# Recognizing a strand of a coral Apple domain protein

A β-strand offers a binder two kinds of chemistry: backbone groups that need well-aligned hydrogen-bond partners, and side chains that need a complementary surface. In this target, an Apple domain-containing protein from stony corals (Scleractinia), the strand mixed hydrophobic and charged residues, so a binder had to cover the former while accommodating the latter. All structures and binding outcomes described here were computed, and none came from an assay.

Target sequence: MVLTCRFPVLLTLCQMFSGLIAQHCSRQVSVYEMMLQRHIFKILIVETSNTLECLTACNDEKRCQSFNFVVSKNICEMNNRTKEARPEDFVLDSDRYYYGRVRNRVPLGSIPELPAESCKEIKASEGEQAVSGNYWFKSNLPKYAVLVHCDMKTEGKA

Starting 66-residue minibinder: MAEAASVRFDEERGIAVIEIYEEDALELVQEAIDEFHKKYPGRSDHEWKKKRGEEVQETYEERRKQ

Computed backbone of the complex, before any changes:
């Protein structure tokens, strides 16, 4: 069942418990005691003991794909990858929560500021929504990206 | 000469912002944050966060030169 696409139906059933509907409709993709390592591009040292400032900052940052929240230090570590794109770097860390970006996430490789490293990485990151086309990739020149064509039928179907 | 990381303070939001440009800089920045936190383990407020950002940058730059 699609979690958020059924708001009208769920709202009707959940109107008796407003707290539950708010939690369900704004559900965060968080993973307790996990982090994505090696893909942090920006770190914020924040005041709050919750993730609100991190969520706001990530929503305002087009490169943000996910973030790690360091519980003991109130630090946001913004990642330019999701755990789906880089499962090999998704590891246990008892002092962190991993939060995947849900709202308005920019697809990997769709802008030059968020370049990909392979077509397979894009397919892993975007899943069945990945379409064939040109995507931005890292280049040998610092801070420059190049367009590369990806055939997602081949990458997505064996 | 590209910087591997940079630190700035957003005074309106009261937060330190650290930009990471190279993977090798990430470990050094994280170590600098850990060192600062050991020295100053108390709660933070606006001034504390600015001081934390500034000292993390200084520690990172010193380690980078080694």
């Amino acid at each position: 069942m699609v979690l958020t696409c059924r708001f009208p139906v769920l709202l009707t059933l959940c109107q008796m418990f407003s707290g539950l509907i708010a939690q369900h409709c704004s559900r965060q993709v968080s993973v307790y005691e996990m982090m994505l390592q090696r893909h942090i591009f920006k770190i914020l040292i924040v005041e709050t003991s919750n993730t609100l400032e991190c969520l706001t900052a990530c929503n305002d940052e087009k490169r943000c794909q996910s973030f790690n929240f360091v519980v003991s230090k109130n630090i946001c570590e913004m990642n330019n990858r999701t755990k789906e794109a880089r499962p090999e770097d998704f590891v246990l860390d008892s002092d962190r929560y991993y939060y995947g970006r849900v709202r308005n996430r920019v697809p990997l490789g769709s802008i030059p500021e968020l370049p990909a490293e392979s077509c397979k990485e894009i397919k892993a990151s975007e899943g069945e929504q990945a379409v064939s086309g040109n995507y931005w990739f890292k280049s040998n020149l610092p801070k420059y990206a190049v367009l590369v064509h990806c055939d997602m039928k081949t990458e997505g179907k064996a | 000469m590209a910087e591997a990381a940079s630190v700035r303070f957003d005074e309106e939001r009261g937060i330190a912002v650290i930009e990471i440009y190279e993977e090798d800089a990430l470990e050094l920045v994280q170590e600098a944050i850990d060192e600062f936190h050991k020295k100053y383990p108390g709660r933070s407020d606006h001034e504390w966060k600015k001081k934390r950002g500034e000292e993390v940058q200084e520690t990172y730059e010193e380690r980078r030169k080694q």

The binder's second strand paired with target Phe41, Ile43 and Ile45, and two helices added side-chain contacts. Each trial altered the binder and was compared with the parent sequence, the best design up to that point.

## Trial 1: Ile15→Phe

Binder Ile15, in the second strand, rested against target Leu44 and Val46. With phenylalanine, predicted binding was unchanged, and isoleucine stayed. The ring met the same residues in a shifted pose, suggesting that this patch could accommodate extra bulk without rewarding it.

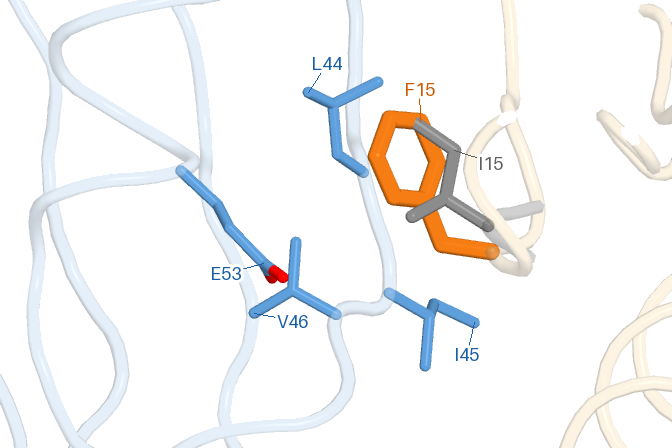
Ile15→Phe near target Leu44, Ile45, Val46 and Glu53, with the old side chain gray, the new one orange and target residues blue. Each close-up shows one of several predicted models, with close polar atoms joined by dashes; only those that persist from model to model count as bonds in the text.

## Trial 2: Ala16→Val

Binder Ala16 formed a backbone hydrogen bond with target Ile45 and lay against its side chain. The variant ranked better and became the parent sequence. Valine kept both interactions. Its β-branched side chain favors strand geometry and probably covered the isoleucine more fully.

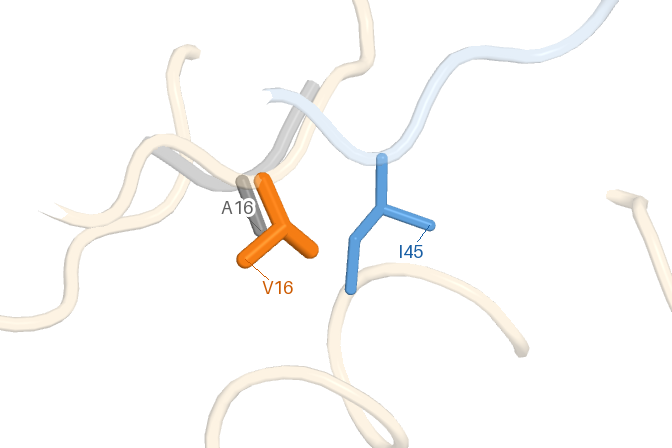
Ala16→Val beside target Ile45.

## Trial 3: Glu23→Pro

Binder Glu23, in the first helix, formed a salt bridge with target Arg38. Proline was predicted to be tolerated but was not adopted. It made no lasting target contact, so either the ion pair contributed little or proline's rigidity offset its loss.

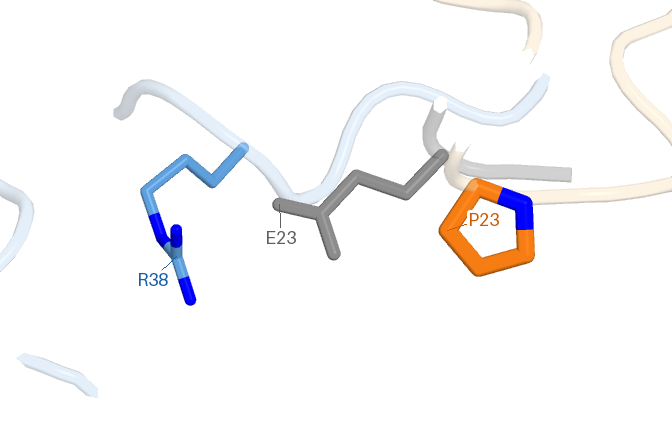
Glu23→Pro near target Arg38.

## Trial 4: Lys49→Leu

From the second helix, binder Lys49 lay against target Val46 and Glu47, forming a salt bridge with the latter. Predicted binding improved, and leucine was carried forward. It kept both neighbors and also reached target Ile45, while binder Ser44 and His46 gained hydrogen bonds to target Glu47. Hydrophobic coverage and these new bonds apparently outweighed the ion pair.

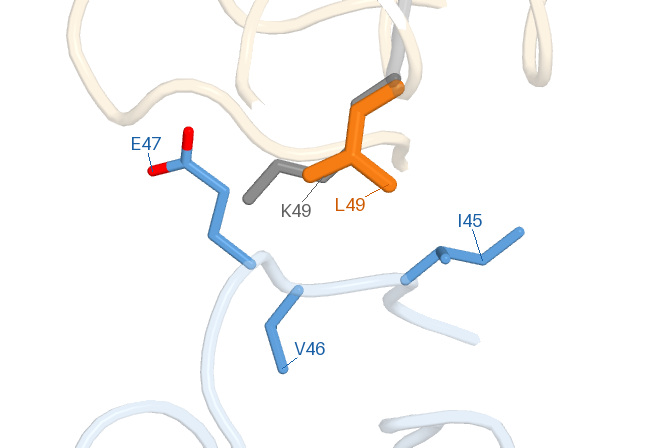
Lys49→Leu beside target Ile45, Val46 and Glu47.

## Trial 5: Glu19→Leu

Binder Glu19, in the pairing strand, leaned on target Lys42 and formed salt bridges with both Lys42 and Arg63. The substitution ranked far worse and was dropped. The binder took a different pose, with leucine against target Asn134 and Leu147. The carboxylate had probably helped locate the strand by pairing with those positive charges.

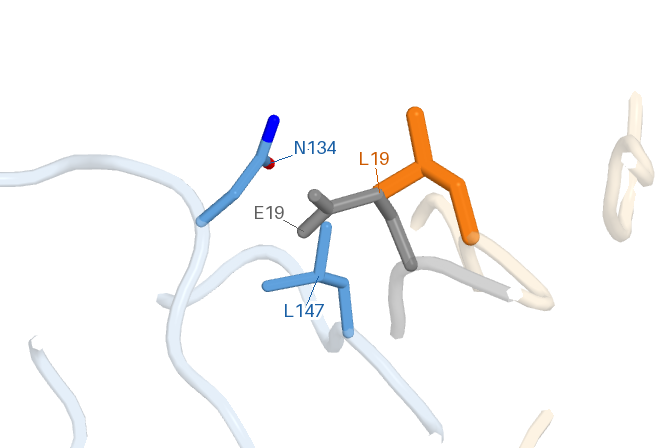
Glu19→Leu near target Asn134 and Leu147, with the old binder laid onto the new pose.

## Trial 6: Glu23→Lys + Leu49→Tyr

Binder Glu23 now only grazed target Arg38, while Leu49 covered target Ile45, Val46 and Glu47. Together the substitutions reduced predicted binding, and neither was kept. Lysine brushed target Arg38, His39 and Glu117. Tyrosine retained leucine's neighbors and hydrogen-bonded to the Val46 backbone, but binder Ser44 and His46 lost their bonds to target Glu47. Either the ring's bulk or the charge reversal could have been responsible.

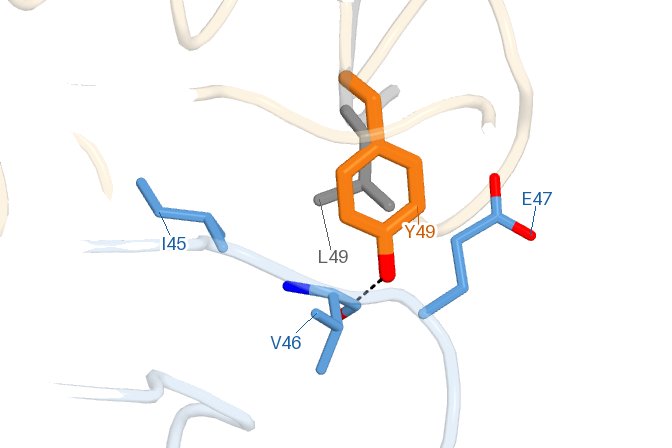
Leu49→Tyr beside target Ile45, Val46 and Glu47.

## Trial 7: Leu26→Phe

Binder Leu26, in the first helix, sat against target Arg38 and Ile40. Phenylalanine was predicted to be severely damaging, so leucine remained. The variant could not be placed reliably on the target. A rigid ring may have been too large here, though no contacts were available to confirm this.

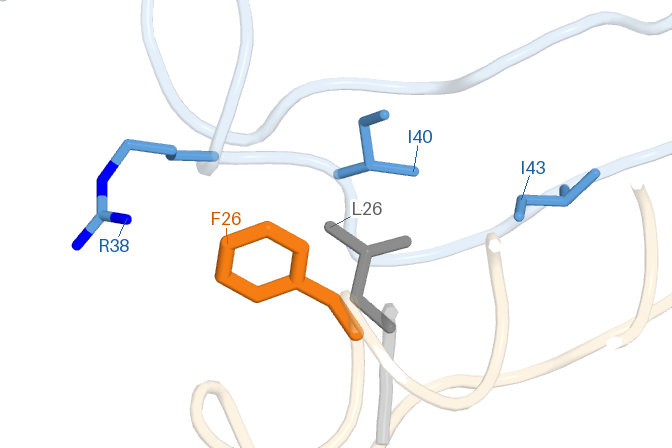
Leu26→Phe near target Arg38, Ile40 and Ile43.

## Trial 8: Ile18→Gln + Arg52→Leu

Binder Ile18 met target Ile43 through both backbone hydrogen bonding and side-chain packing, and Arg52, in the second helix, lay against target Ile45. This pair ranked far worse and was discarded. No dependable binding arrangement emerged. A polar amide in the hydrophobic strand contact was a plausible cause, but neither substitution was tested alone.

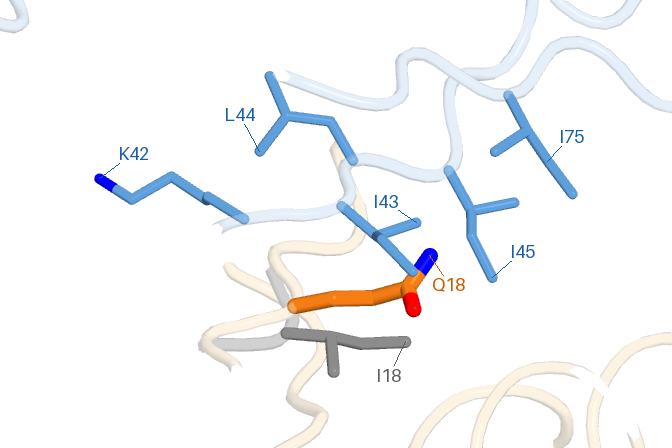
Ile18→Gln near target Lys42, Ile43, Leu44, Ile45 and Ile75, with the variant laid onto the earlier design's pose.

## Trial 9: Glu23→Pro

In the parent sequence, which had acquired Leu49 since trial 3, binder Glu23 made only slight contact with target Arg38. Proline was predicted to be advantageous here and was retained. It again had no persistent target partner. With the salt bridge already gone, there was perhaps little to lose, and proline may have steadied the start of the helix.

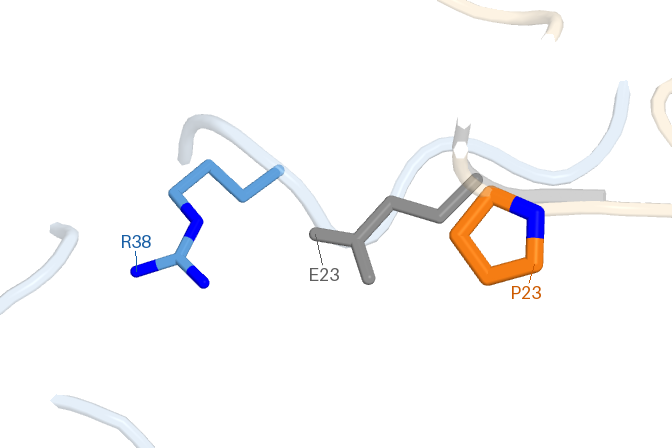
Glu23→Pro near target Arg38.

## Trial 10: His46→Arg

Binder His46, in the second helix, lightly touched target Glu47. Arginine ranked worse and was rejected. Despite its complementary charge, it too only grazed the glutamate, and binder Ser44 stopped packing there. The longer side chain may have unsettled the adjoining loop.

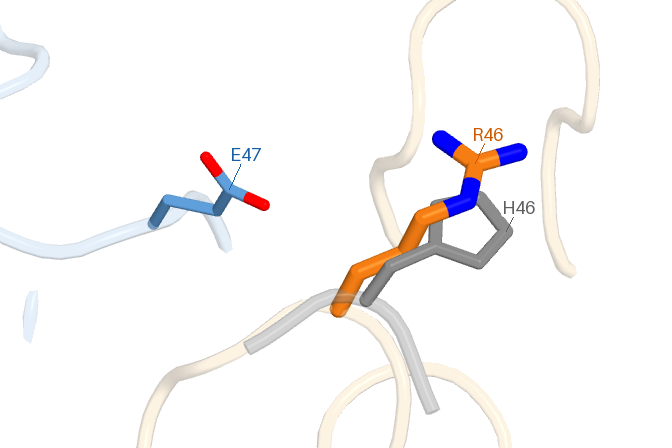
His46→Arg near target Glu47.

## Trial 11: Gln30→Arg

Binder Gln30, in the first helix, made glancing contact with target Ile40 and Glu77. Predicted binding was reduced, and glutamine stayed. Arginine formed a salt bridge with Glu77 but also approached target Arg96. That repulsion may have outweighed both the bridge and new contacts elsewhere, from binder Arg13 to target Asp60 and binder His37 to target Ile75.

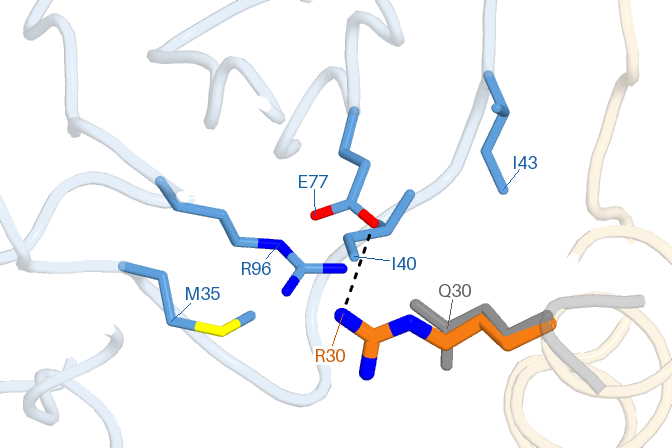
Gln30→Arg among target Met35, Ile40, Ile43, Glu77 and Arg96.

## Trial 12: Gln30→Asp

The same binder glutamine, at the fringe of target Ile40 and Glu77, became aspartate. Predicted binding fell sharply, and the variant was set aside. Aspartate placed a negative charge near Glu77, and among other rearrangements binder Ile33 moved from target Ile43 to Ile75. With target Glu77 and Arg96 both nearby, either charge probably met repulsion that a neutral amide avoided.

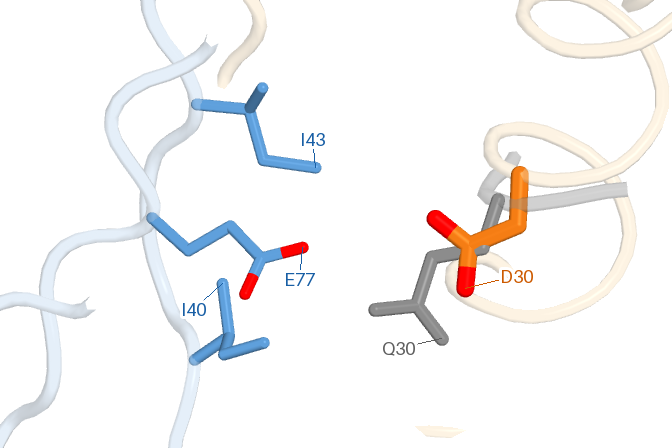
Gln30→Asp near target Ile40, Ile43 and Glu77.

## Trial 13: Arg13→Lys + His46→Arg

Binder Arg13, in a loop, skimmed target Asp60, as His46 did target Glu47. The combination ranked worse and was not kept. Lysine found no stable partner, Arg46 only brushed the glutamate, and binder Ser44 again lost its packing there. This resembled trial 10, so His46→Arg could have been sufficient to explain the decline.

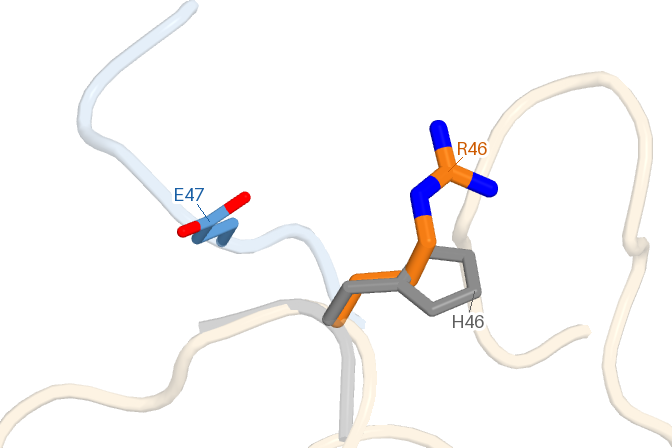
His46→Arg near target Glu47.

## Trial 14: Ser44→Asn + Glu54→Pro

Binder Ser44, in a loop, packed against target Glu47 and hydrogen-bonded to its backbone, while Glu54, in the second helix, had no regular target partner. Predicted binding was unchanged, as was the parent sequence. Asparagine still lay against Glu47 but bonded to the backbones of target Val46 and Lys73, and proline stayed clear of the target. The new bonds may have merely replaced the old, or a helical proline may have masked a gain.

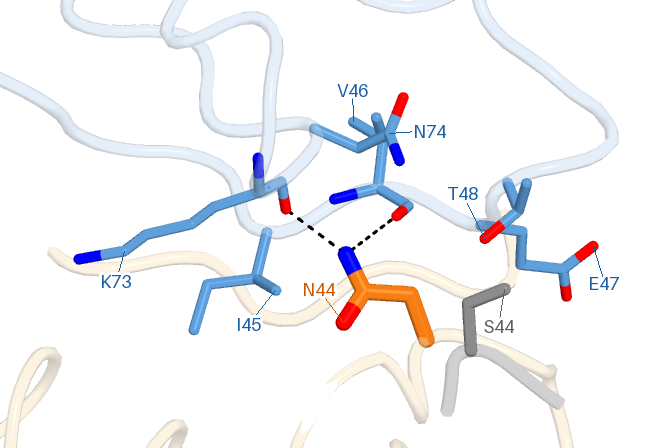
Ser44→Asn near target Ile45, Val46, Glu47, Thr48, Lys73 and Asn74.

## Trial 15: Ile20→Leu

Binder Ile20 packed against target Phe41 and paired with its backbone. Its isomer ranked far worse and was abandoned. Leucine preserved these interactions and also reached target Ile40 and Ile43, while binder Ser44 lost its packing on target Glu47. The contacts did not explain so large a decline, although β-branching may have mattered for the strand's shape.

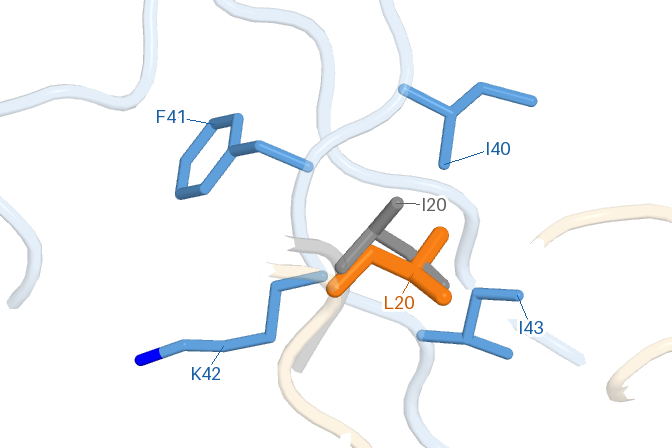
Ile20→Leu beside target Ile40, Phe41, Lys42 and Ile43.

## Trial 16: Ser44→Asn + Arg52→Gln

Binder Ser44 engaged target Glu47 through packing and a backbone bond, and Arg52 lay along target Ile45. The pair improved predicted binding and entered the parent sequence. Asparagine only brushed target Val46, Glu47, Lys73 and Asn74, glutamine kept the Ile45 contact, and binder Ile33 switched from target Ile43 to Ile75. A neutral residue may have suited the hydrophobic Ile45 better, but the gain could not be assigned to either substitution.

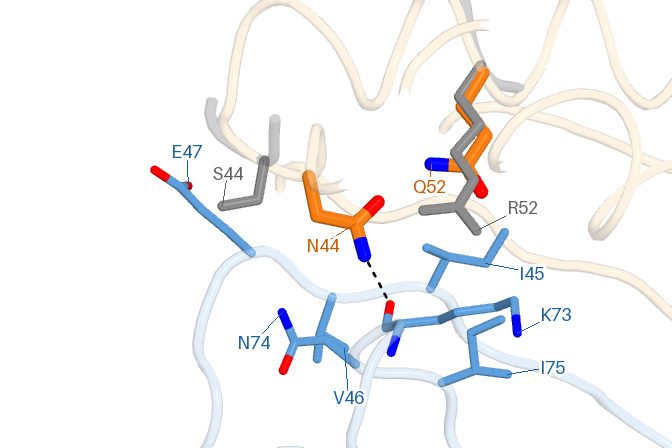
Ser44→Asn + Arg52→Gln near target Ile45, Val46, Glu47, Lys73, Asn74 and Ile75.

## Trial 17: Asp45→Ser

Binder Asp45, in the loop before the second helix, had only marginal contact with target Glu47. Serine was predicted to be tolerated, and aspartate was left in place. The new residue made no consistent target contact, suggesting that the charge was dispensable.

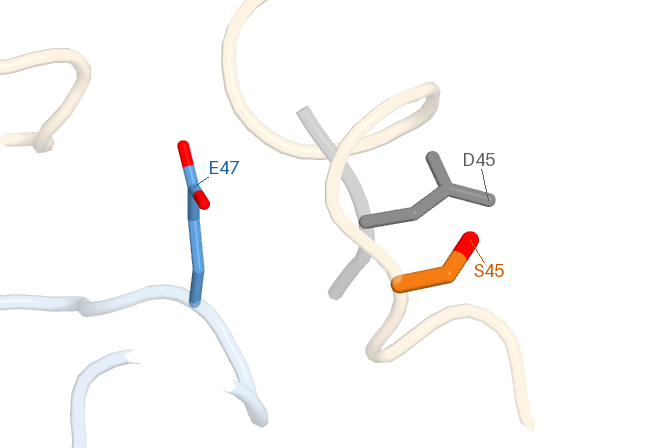
Asp45→Ser near target Glu47.

## Trial 18: Asp45→Glu

Binder Asp45, still at the edge of target Glu47, was lengthened by one methylene group. Predicted binding was greatly reduced, and the substitution was rejected. Glutamate had no steady target partner. Binder Val17 and Leu26 gained packing, but Ile33 lost target Ile45 and Ile75, and Leu49 lost target Val46. Aspartate and serine both cap helices well, so the longer residue may have disturbed the binder's own geometry.

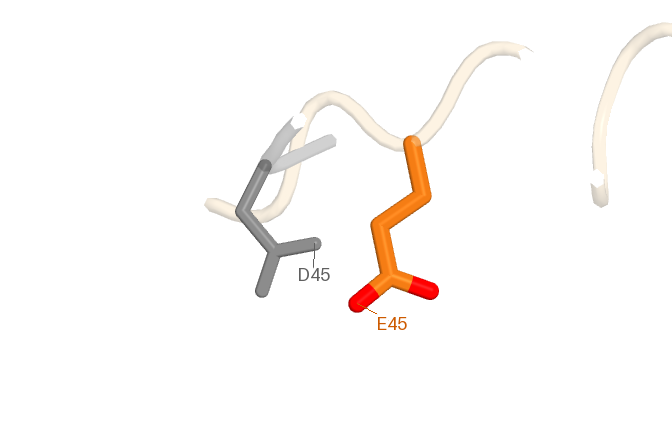
Asp45→Glu, with the old binder laid onto the new pose and no target residue close enough to be drawn.

## The resulting design

The best design came from trial 16 and carried Ala16→Val + Glu23→Pro + Ser44→Asn + Lys49→Leu + Arg52→Gln. It ranked far better than the starting design, and its interface was predicted with confidence.

Final sequence: MAEAASVRFDEERGIVVIEIYEPDALELVQEAIDEFHKKYPGRNDHEWLKKQGEEVQETYEERRKQ

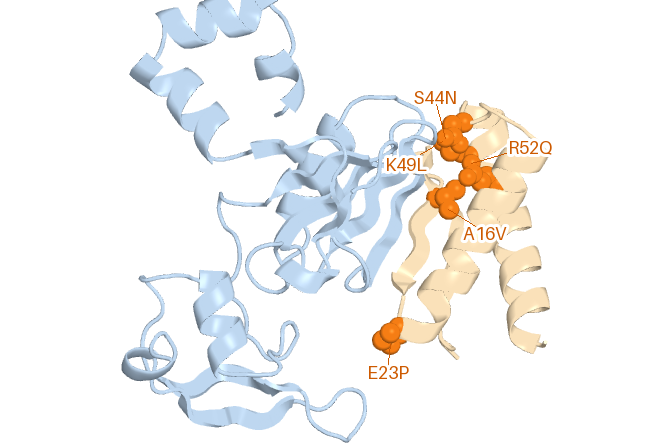
The final complex, with the target pale blue, the binder pale orange and side chains that differ from the start as orange spheres.

## What the predictions favor

The predictions favored a β-branched pairing strand, with binder Val16, Ile18 and Ile20 opposite target Ile45, Ile43 and Phe41. Binder Ile15 and Val17 covered target Leu44, and Ile33, Leu49 and Gln52 surrounded target Ile45 with uncharged side chains.

Charge was favored selectively. Binder position 19 called for an acid facing target Lys42 and Arg63, whereas position 30 suited neutral glutamine, which hydrogen-bonded to target Glu77 in the final model. Binder Asp34 and His37 engaged target Lys73 but were never varied. Away from direct contact, the predictions favored proline at binder position 23 in the later background and a short polar residue at 45.

Among binder substitutions, they argued against leucine at 19 or 20, phenylalanine at 26, either charge at 30, glutamate at 45 and arginine at 46. Added contacts or a new salt bridge did not by themselves ensure better predicted binding.